Side-chain changes in a minibinder against elongation factor 1-beta

The target was elongation factor 1-beta from a Candidatus Bathyarchaeota archaeon.

Target sequence: MGRVVAWKHQVGCFESTGWRRRVMKQIIYTLRIFPDENTTDLDGLLKRIEENLKSGRIIAHQVAEHFFGMKILLVNVEAPEVDGVSDRIEEEIRNTNGVSEMEILNVTRKVEVWKEGG

Starting binder sequence: SFENLSWELQVEIIKLQAEKKVKEPEVREKALKIISELEREGASIREILRRALEIAARAHGEEKKPPMLWKLLMKSIREFAKEALKEMAENN

Co-folded model of the target and the binder:
Amino acid sequence: MGRVVAWKHQVGCFESTGWRRRVMKQIIYTLRIFPDENTTDLDGLLKRIEENLKSGRIIAHQVAEHFFGMKILLVNVEAPEVDGVSDRIEEEIRNTNGVSEMEILNVTRKVEVWKEGG
Amino acid sequence: SFENLSWELQVEIIKLQAEKKVKEPEVREKALKIISELEREGASIREILRRALEIAARAHGEEKKPPMLWKLLMKSIREFAKEALKEMAENN
């Protein structure tokens, strides 16, 4: 049956002679973020979102055009697969100054593995 | 600013923006048709934009978001109008 616990936070670190293999369950959220009417600087908005986001991290972003030329942000957020994480990400983003609305467009499960030494 | 333009110029800018910034041909055609119908009826700019926004939002499954989309639409039109007016002044 074995353990299914995975963890990641080793920053390029190895034990001198061996590695441990662990399964780290991560989720990649694809989010669409609509700025409010007073926000013209979407790079600045992205920075504020990054500062407010504690429950995950932005790993990619794009400024996109919606119909009638409306400018919006698309972001990928990586987060651990834990109960309530999506609700926390939403709250943190919606509470950021300059965010009018956000949507989850897609949710992709990602498994990160690092090698278990013998 | 867009709001201070004549009604006729505002309608022309709305048509230009629909032509250039609504990419799906069916949606663009429907939006331009309703803009032209309301133009013939002398409708307010607010009503023309409201109806055009409804068409585009419905086509994209966003009919539940009108207040947020309205705010973004107005911002987008003010920005588009600045470029359009600048080009008109440079060509005259």

All structures, and every verdict on whether a change strengthened, weakened or maintained binding, were computed rather than measured.

The first variant combined H60W and K75Y. In the starting design, binder His60 rested against target Phe67, while binder Lys75 lay along target Glu37 and Thr40 and hydrogen-bonded to the backbone of Thr39. Predicted binding was much weaker, and the complex could not be modelled reliably. Either new ring may have been too bulky for its site.

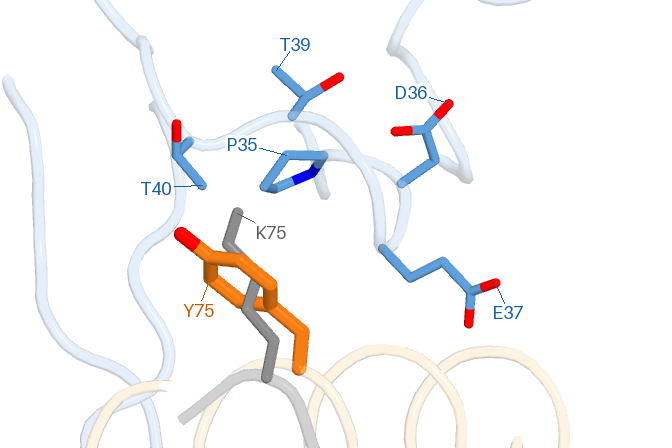
K75Y near target Pro35, Asp36, Glu37, Thr39 and Thr40, with the old side chain in gray, the new one in orange and target residues in blue. Here and below, any dashes link polar atoms that lie close in one sampled model; the discussion ignores those that don't recur across predictions.

A56I was paired with L72Y. Ala56, on the binder's third helix, touched target Phe67 and Phe68, and Leu72, on the fourth, touched target Phe34, Pro35 and Met70. The pair greatly weakened predicted binding and left the binder's placement uncertain. Both changes added volume at existing hydrophobic contacts, which suggested crowding.

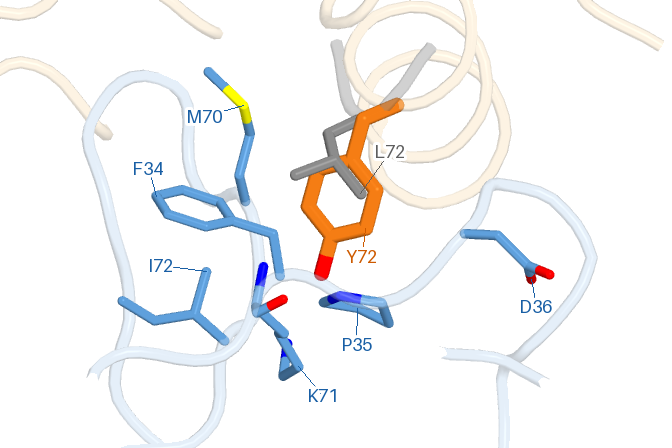
L72Y, overlaid on the earlier design's pose, with target Phe34, Pro35, Asp36, Met70, Lys71 and Ile72.

Q17F replaced a glutamine on the binder's first helix that leaned on target Phe68 and hydrogen-bonded to its backbone. Predicted binding came out weaker, with no dependable model of the complex. Phenylalanine's side chain cannot make that hydrogen bond, a possible cost of the change.

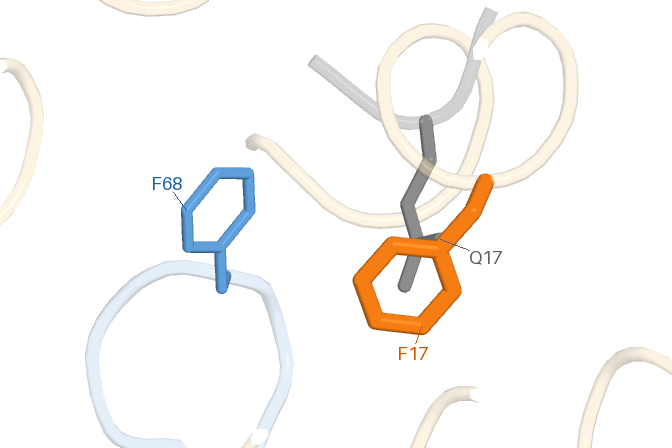
Q17F beside target Phe68.

The next variant carried E62I and L72V. Binder Glu62 had formed a salt bridge with target Arg32 and a hydrogen bond with His66, while binder Leu72 covered target Phe34, Pro35 and Met70. Binding was predicted to be far weaker, and no trustworthy arrangement emerged. Isoleucine cannot supply those polar interactions and valine has less reach than leucine, so either could have been responsible.

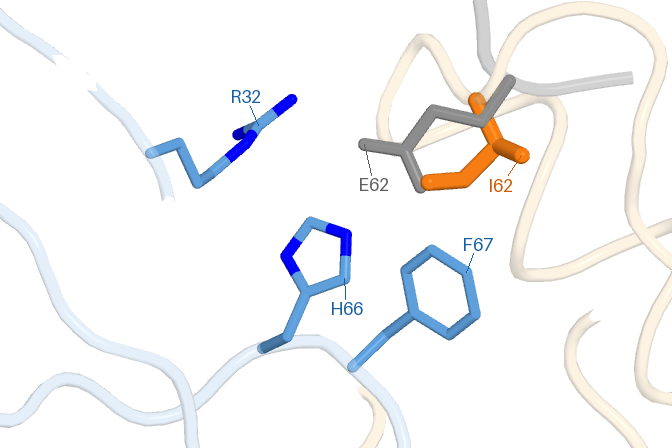
E62I, overlaid on the earlier design's pose, with target Arg32, His66 and Phe67.

K65M removed a charge on the binder's fourth helix that paired with target Glu103 but also sat near the positive Arg32. Predicted binding weakened, and the new contacts could not be established. Losing the salt bridge may have outweighed any relief from repulsion.

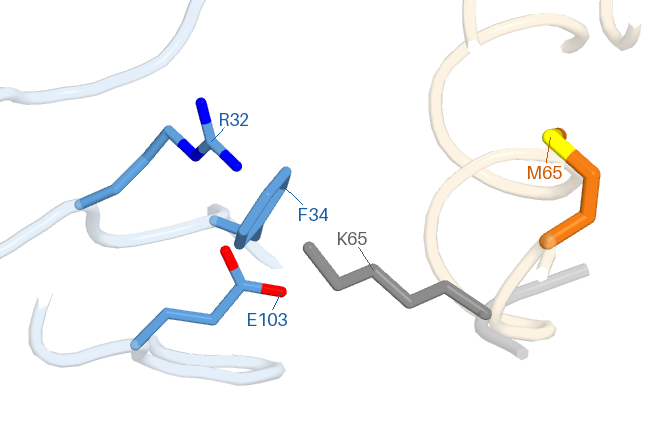
K65M with target Arg32, Phe34 and Glu103.

Q17F was then combined with L73F. Binder Gln17 and Leu73 both touched target Phe68, from the first and fourth helices, and the glutamine also bonded to its backbone. Predicted binding was stronger, and this variant replaced the starting design as the current lead. Both new rings settled against target Phe68, as did binder Ala18. Binder Glu62 also gained contact with target Phe67, and binder Leu69 with target Phe34. A fuller aromatic enclosure of Phe68 plausibly repaid the lost hydrogen bond. Since Q17F alone had been unfavorable, adding L73F made the difference, though L73F was never tested by itself.

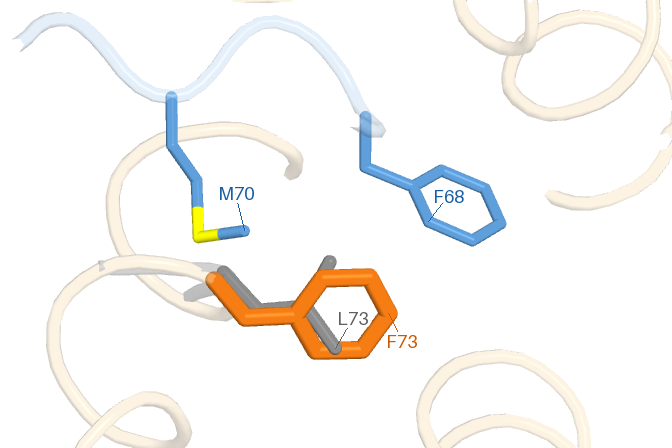
L73F with target Phe68 and Met70.

K33R altered a residue on the binder's second helix that had no lasting contact with the target. Predicted binding was weaker than for the current lead. The arginine kept the charge and likewise stayed off the target, so the contacts offered no explanation.

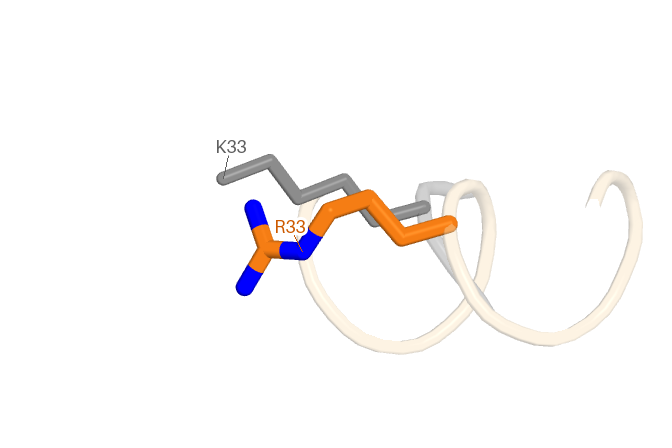
K33R, with no target residue near enough to draw.

I34L and A56G came together. Binder Ile34 lay outside the interface on the second helix, whereas Ala56 met target Phe67 and Phe68. The result was weaker predicted binding. Gly56 only grazed the two rings, and binder Ala18 and Lys21 lost their hold on Phe68, including a backbone hydrogen bond from Lys21. New salt bridges, from binder Lys23 to target Glu65 and binder Arg78 to target Glu37, apparently did not compensate. Removing alanine's methyl group may have loosened the pocket, although I34L could also have contributed.

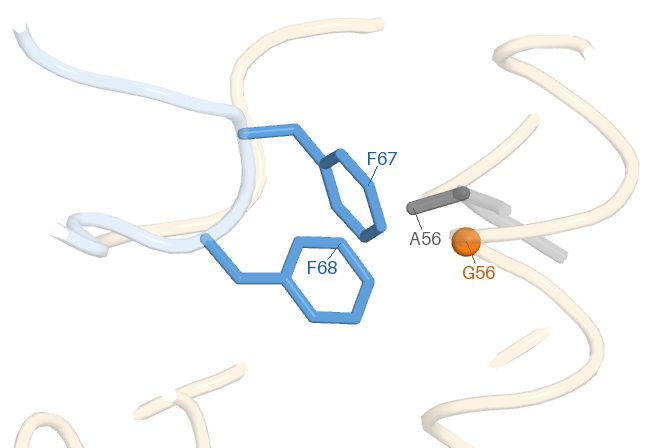
A56G with target Phe67 and Phe68.

Another variant joined A56G, at the contact with target Phe67 and Phe68, to A89E, at a fourth-helix position clear of the target. It too was predicted to bind more weakly. Binder Glu89 made no stable contact, and Gly56 scarcely reached the rings. Target Phe68 picked up binder Val27 but again lost Ala18 and Lys21. The repeated losses pointed toward the glycine without isolating its effect.

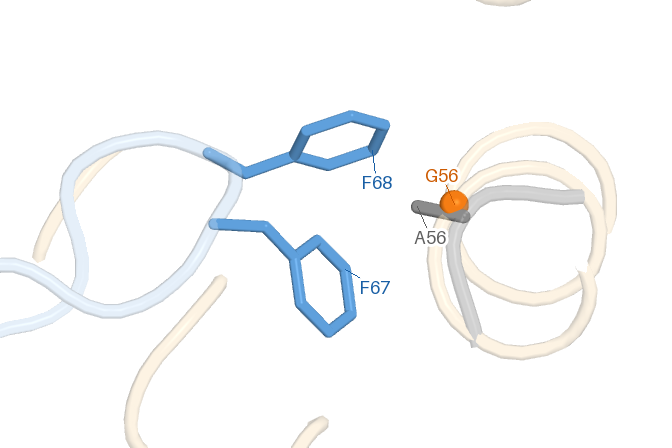
A56G beside target Phe67 and Phe68.

A89E was next paired with K21Y. Binder Ala89 had no regular target partner, but Lys21, on the first helix, lay against target Phe68, their backbones joined by a hydrogen bond. Predicted binding became much weaker. Tyr21 touched target Phe68 and Gly69 without that bond. Binder Ala18 also parted from target Phe68, binder Leu69 from target Phe34, and binder Lys75 lost a hydrogen bond to the backbone of target Glu37. Such scattered losses suggested a shift across the interface.

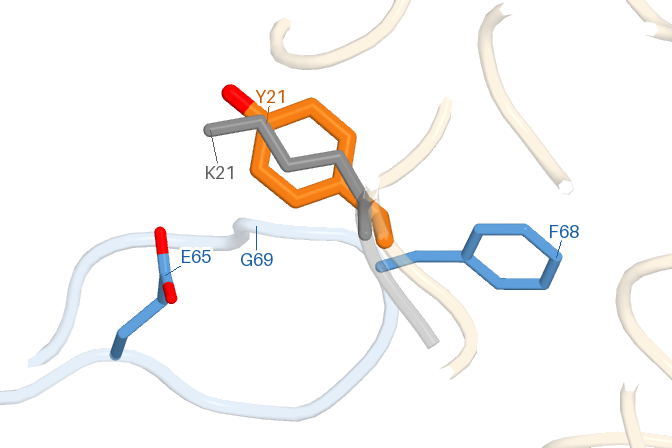
K21Y with target Glu65, Phe68 and Gly69.

K21Y was also made alone, replacing the same lysine beside target Phe68. Predicted binding was essentially unchanged, and the current lead was kept. The tyrosine spread over target Glu65, Phe68 and Gly69, perhaps offsetting the lost backbone bond and the lost contacts of binder Ala18 and Glu62 with target Phe68 and Phe67, respectively. This implicated A89E in the preceding result, at least alongside Tyr21, although no contact at position 89 explained why.

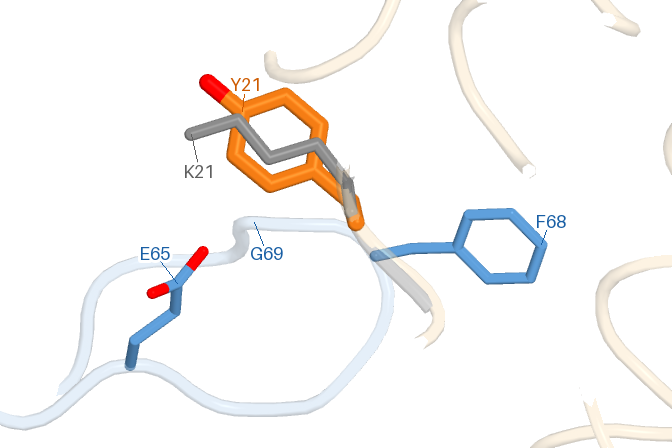
K21Y beside target Glu65, Phe68 and Gly69.

A56I and H60Q changed neighboring turns of the binder's third helix, where both original residues touched target Phe67 and the alanine also touched Phe68. Far weaker binding was predicted, without a reliable bound structure. Isoleucine may have crowded the site, and glutamine may have been a poor substitute for histidine's flat ring.

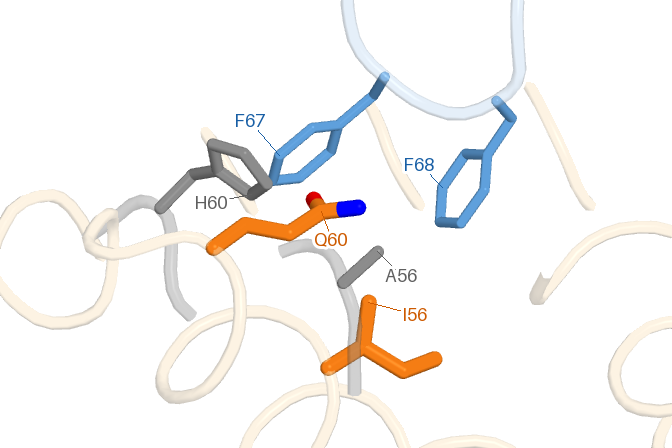
A56I and H60Q with target Phe67 and Phe68.

P66V replaced a proline in the binder's fourth helix that made no persistent target contact. The change strengthened predicted binding and joined Q17F and L73F in the current lead. Valine did not engage the target either, so the benefit was presumably indirect. Proline lacks the backbone hydrogen used in helical hydrogen bonds, and replacing it may have steadied the stretch carrying binder Glu62, Lys65 and Leu69.

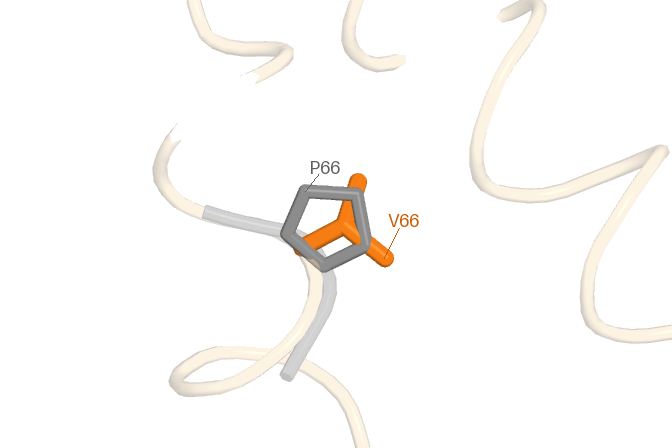
P66V, with no target residue near enough to draw.

A56I was then made on its own, at the binder alanine facing target Phe67 and Phe68. Predicted binding weakened sharply. Ile56 retained only Phe67, which lost its contact with binder Leu53, while Phe68 lost binder Val22 and the backbone bond from Lys21. Binder Leu72 and Ser76 gained contacts with target Asp36 and Phe68, respectively. The branched side chain probably displaced the rings from their pocket. Taken with the glycine variants, this suggested a space sized for alanine.

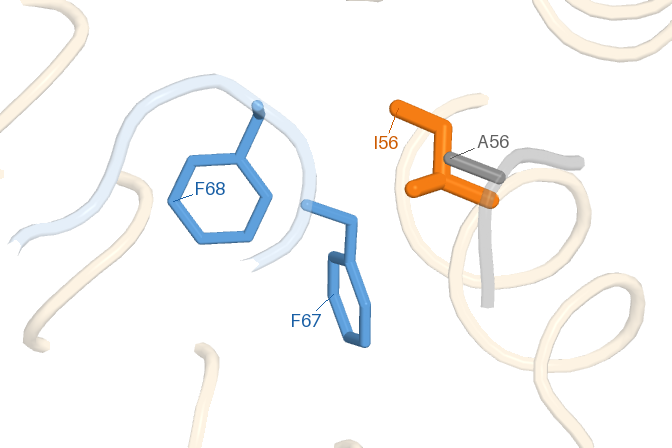
A56I with target Phe67 and Phe68.

A57F was combined with E79W. Binder Ala57, on the third helix, touched target Phe67, and binder Glu79, on the fourth, had no consistent target contact. Predicted binding was much weaker, and the binder could not be placed with confidence. A ring at position 57 may have competed for the space Phe67 occupied, though the tryptophan's share was unknown.

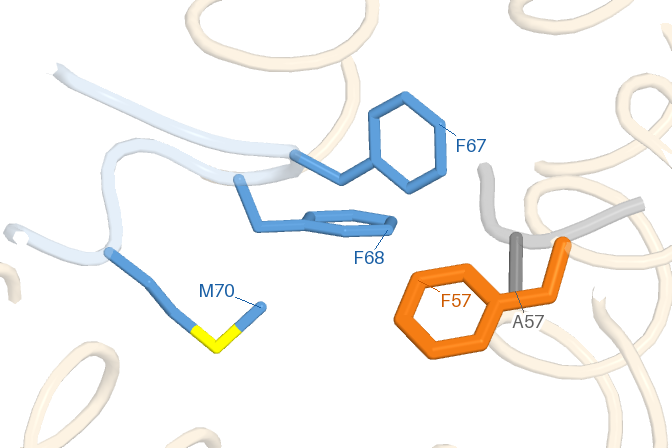
A57F with target Phe67, Phe68 and Met70.

K65H changed the binder lysine that formed a salt bridge to target Glu103 near Arg32. The prediction was for far weaker binding. His65 hydrogen-bonded to Glu103 and binder Leu69 reached target His66, but binder Lys21 and Ser76 both lost their bonds to the backbone of target Phe68. Histidine is shorter and mostly neutral, so this result, like that for methionine, suggested a need for a long, positive side chain.

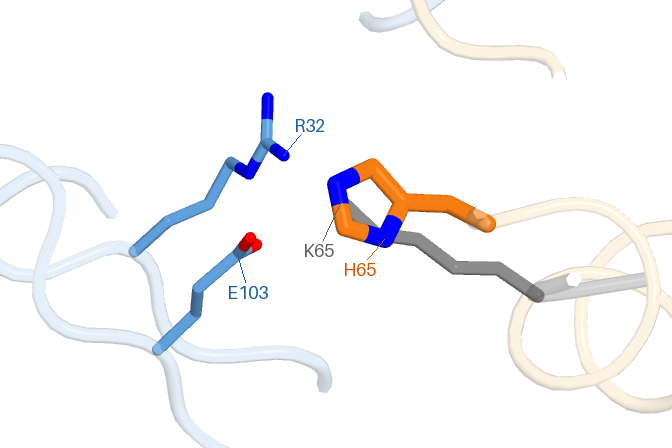
K65H with target Arg32 and Glu103.

L72M replaced the binder leucine that, in the current lead, sat against target Pro35 and Met70. It made predicted binding much weaker. Methionine kept both partners and added target Phe34, yet the bonds from binder Lys21 and Ser76 to the target Phe68 backbone again disappeared. Leucine's branched shape may have seated the helix in a way the longer, flexible chain did not.

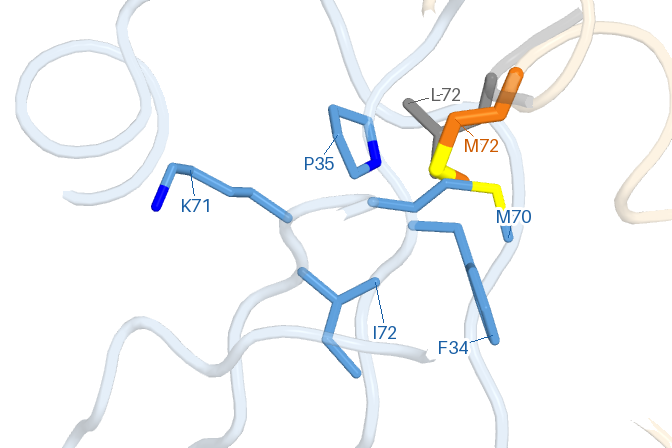
L72M with target Phe34, Pro35, Met70, Lys71 and Ile72.

A57W and H60F altered two third-helix binder residues that both bordered target Phe67. Predicted binding was far weaker, with no credible model of the complex. As with the A57F variant, overfilling at position 57 was a plausible cause, but the two changes could not be separated.

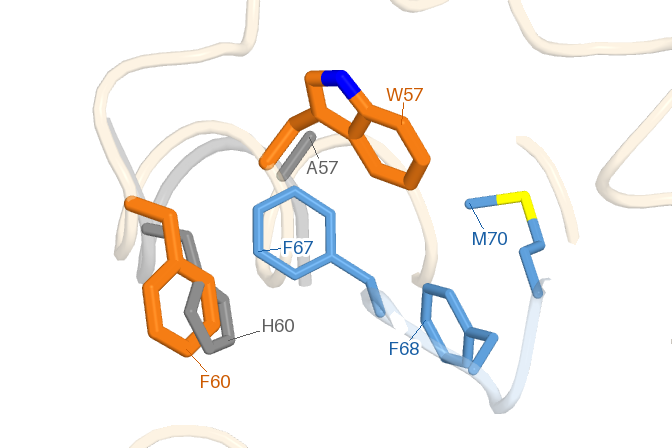
A57W and H60F with target Phe67, Phe68 and Met70.

K71R exchanged a fourth-helix binder lysine that lay against target Glu37. Predicted binding stayed about level, and the change was not carried forward. Arginine preserved the contact and added a salt bridge to Glu37, which may have been worth little where water competed for both charges.

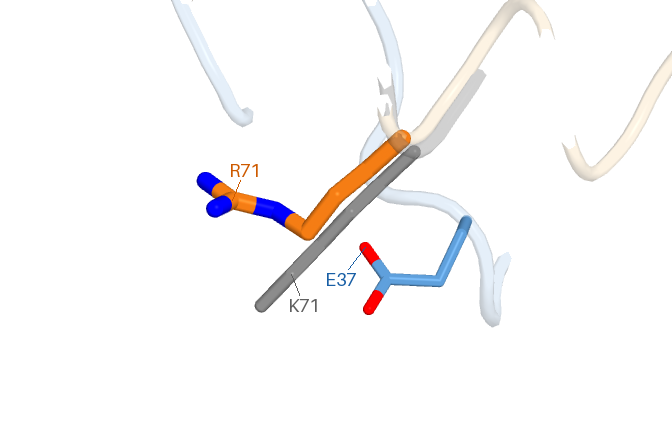
K71R beside target Glu37.

The best design overall carried Q17F, P66V and L73F, and its predicted binding was much stronger than that of the starting design, with a confidently modelled interface.

Final binder sequence: SFENLSWELQVEIIKLFAEKKVKEPEVREKALKIISELEREGASIREILRRALEIAARAHGEEKKVPMLWKLFMKSIREFAKEALKEMAENN

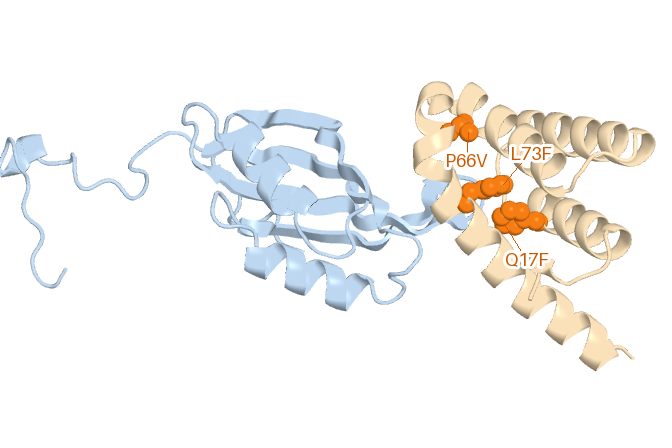
The whole final complex, with the target in pale blue, the binder in pale orange and the side chains that differ from the start as orange spheres.

The predictions favored a binder that closely enclosed the target's Phe67 and Phe68. Binder Phe17 and Phe73, introduced together, surrounded Phe68 with Ala18, Lys21 and Val22, while binder Lys21 and Ser76 hydrogen-bonded to its backbone. Target Phe67 sat among binder Leu53, Ala56, Ala57, His60, Glu62 and Leu69, where the small alanines appeared to leave the room it needed. Binder Met68, Leu69 and Leu72 provided hydrophobic cover for target Phe34, Pro35 and Met70, with leucine preferred at 72. The favored charges were an acid at binder position 62 for target Arg32 and a lysine at 65 for target Glu103, and valine was preferred to proline at 66.

The predictions argued against enlarging binder Ala56, replacing Leu72 or removing the charge of Lys65. Glycine at 56, large rings at 57 and replacements of His60, Glu62 or Lys75 also fared poorly, though only paired changes tested them. Added contacts generally did not rescue predicted binding when the hydrogen bonds to the target's Phe68 backbone were lost.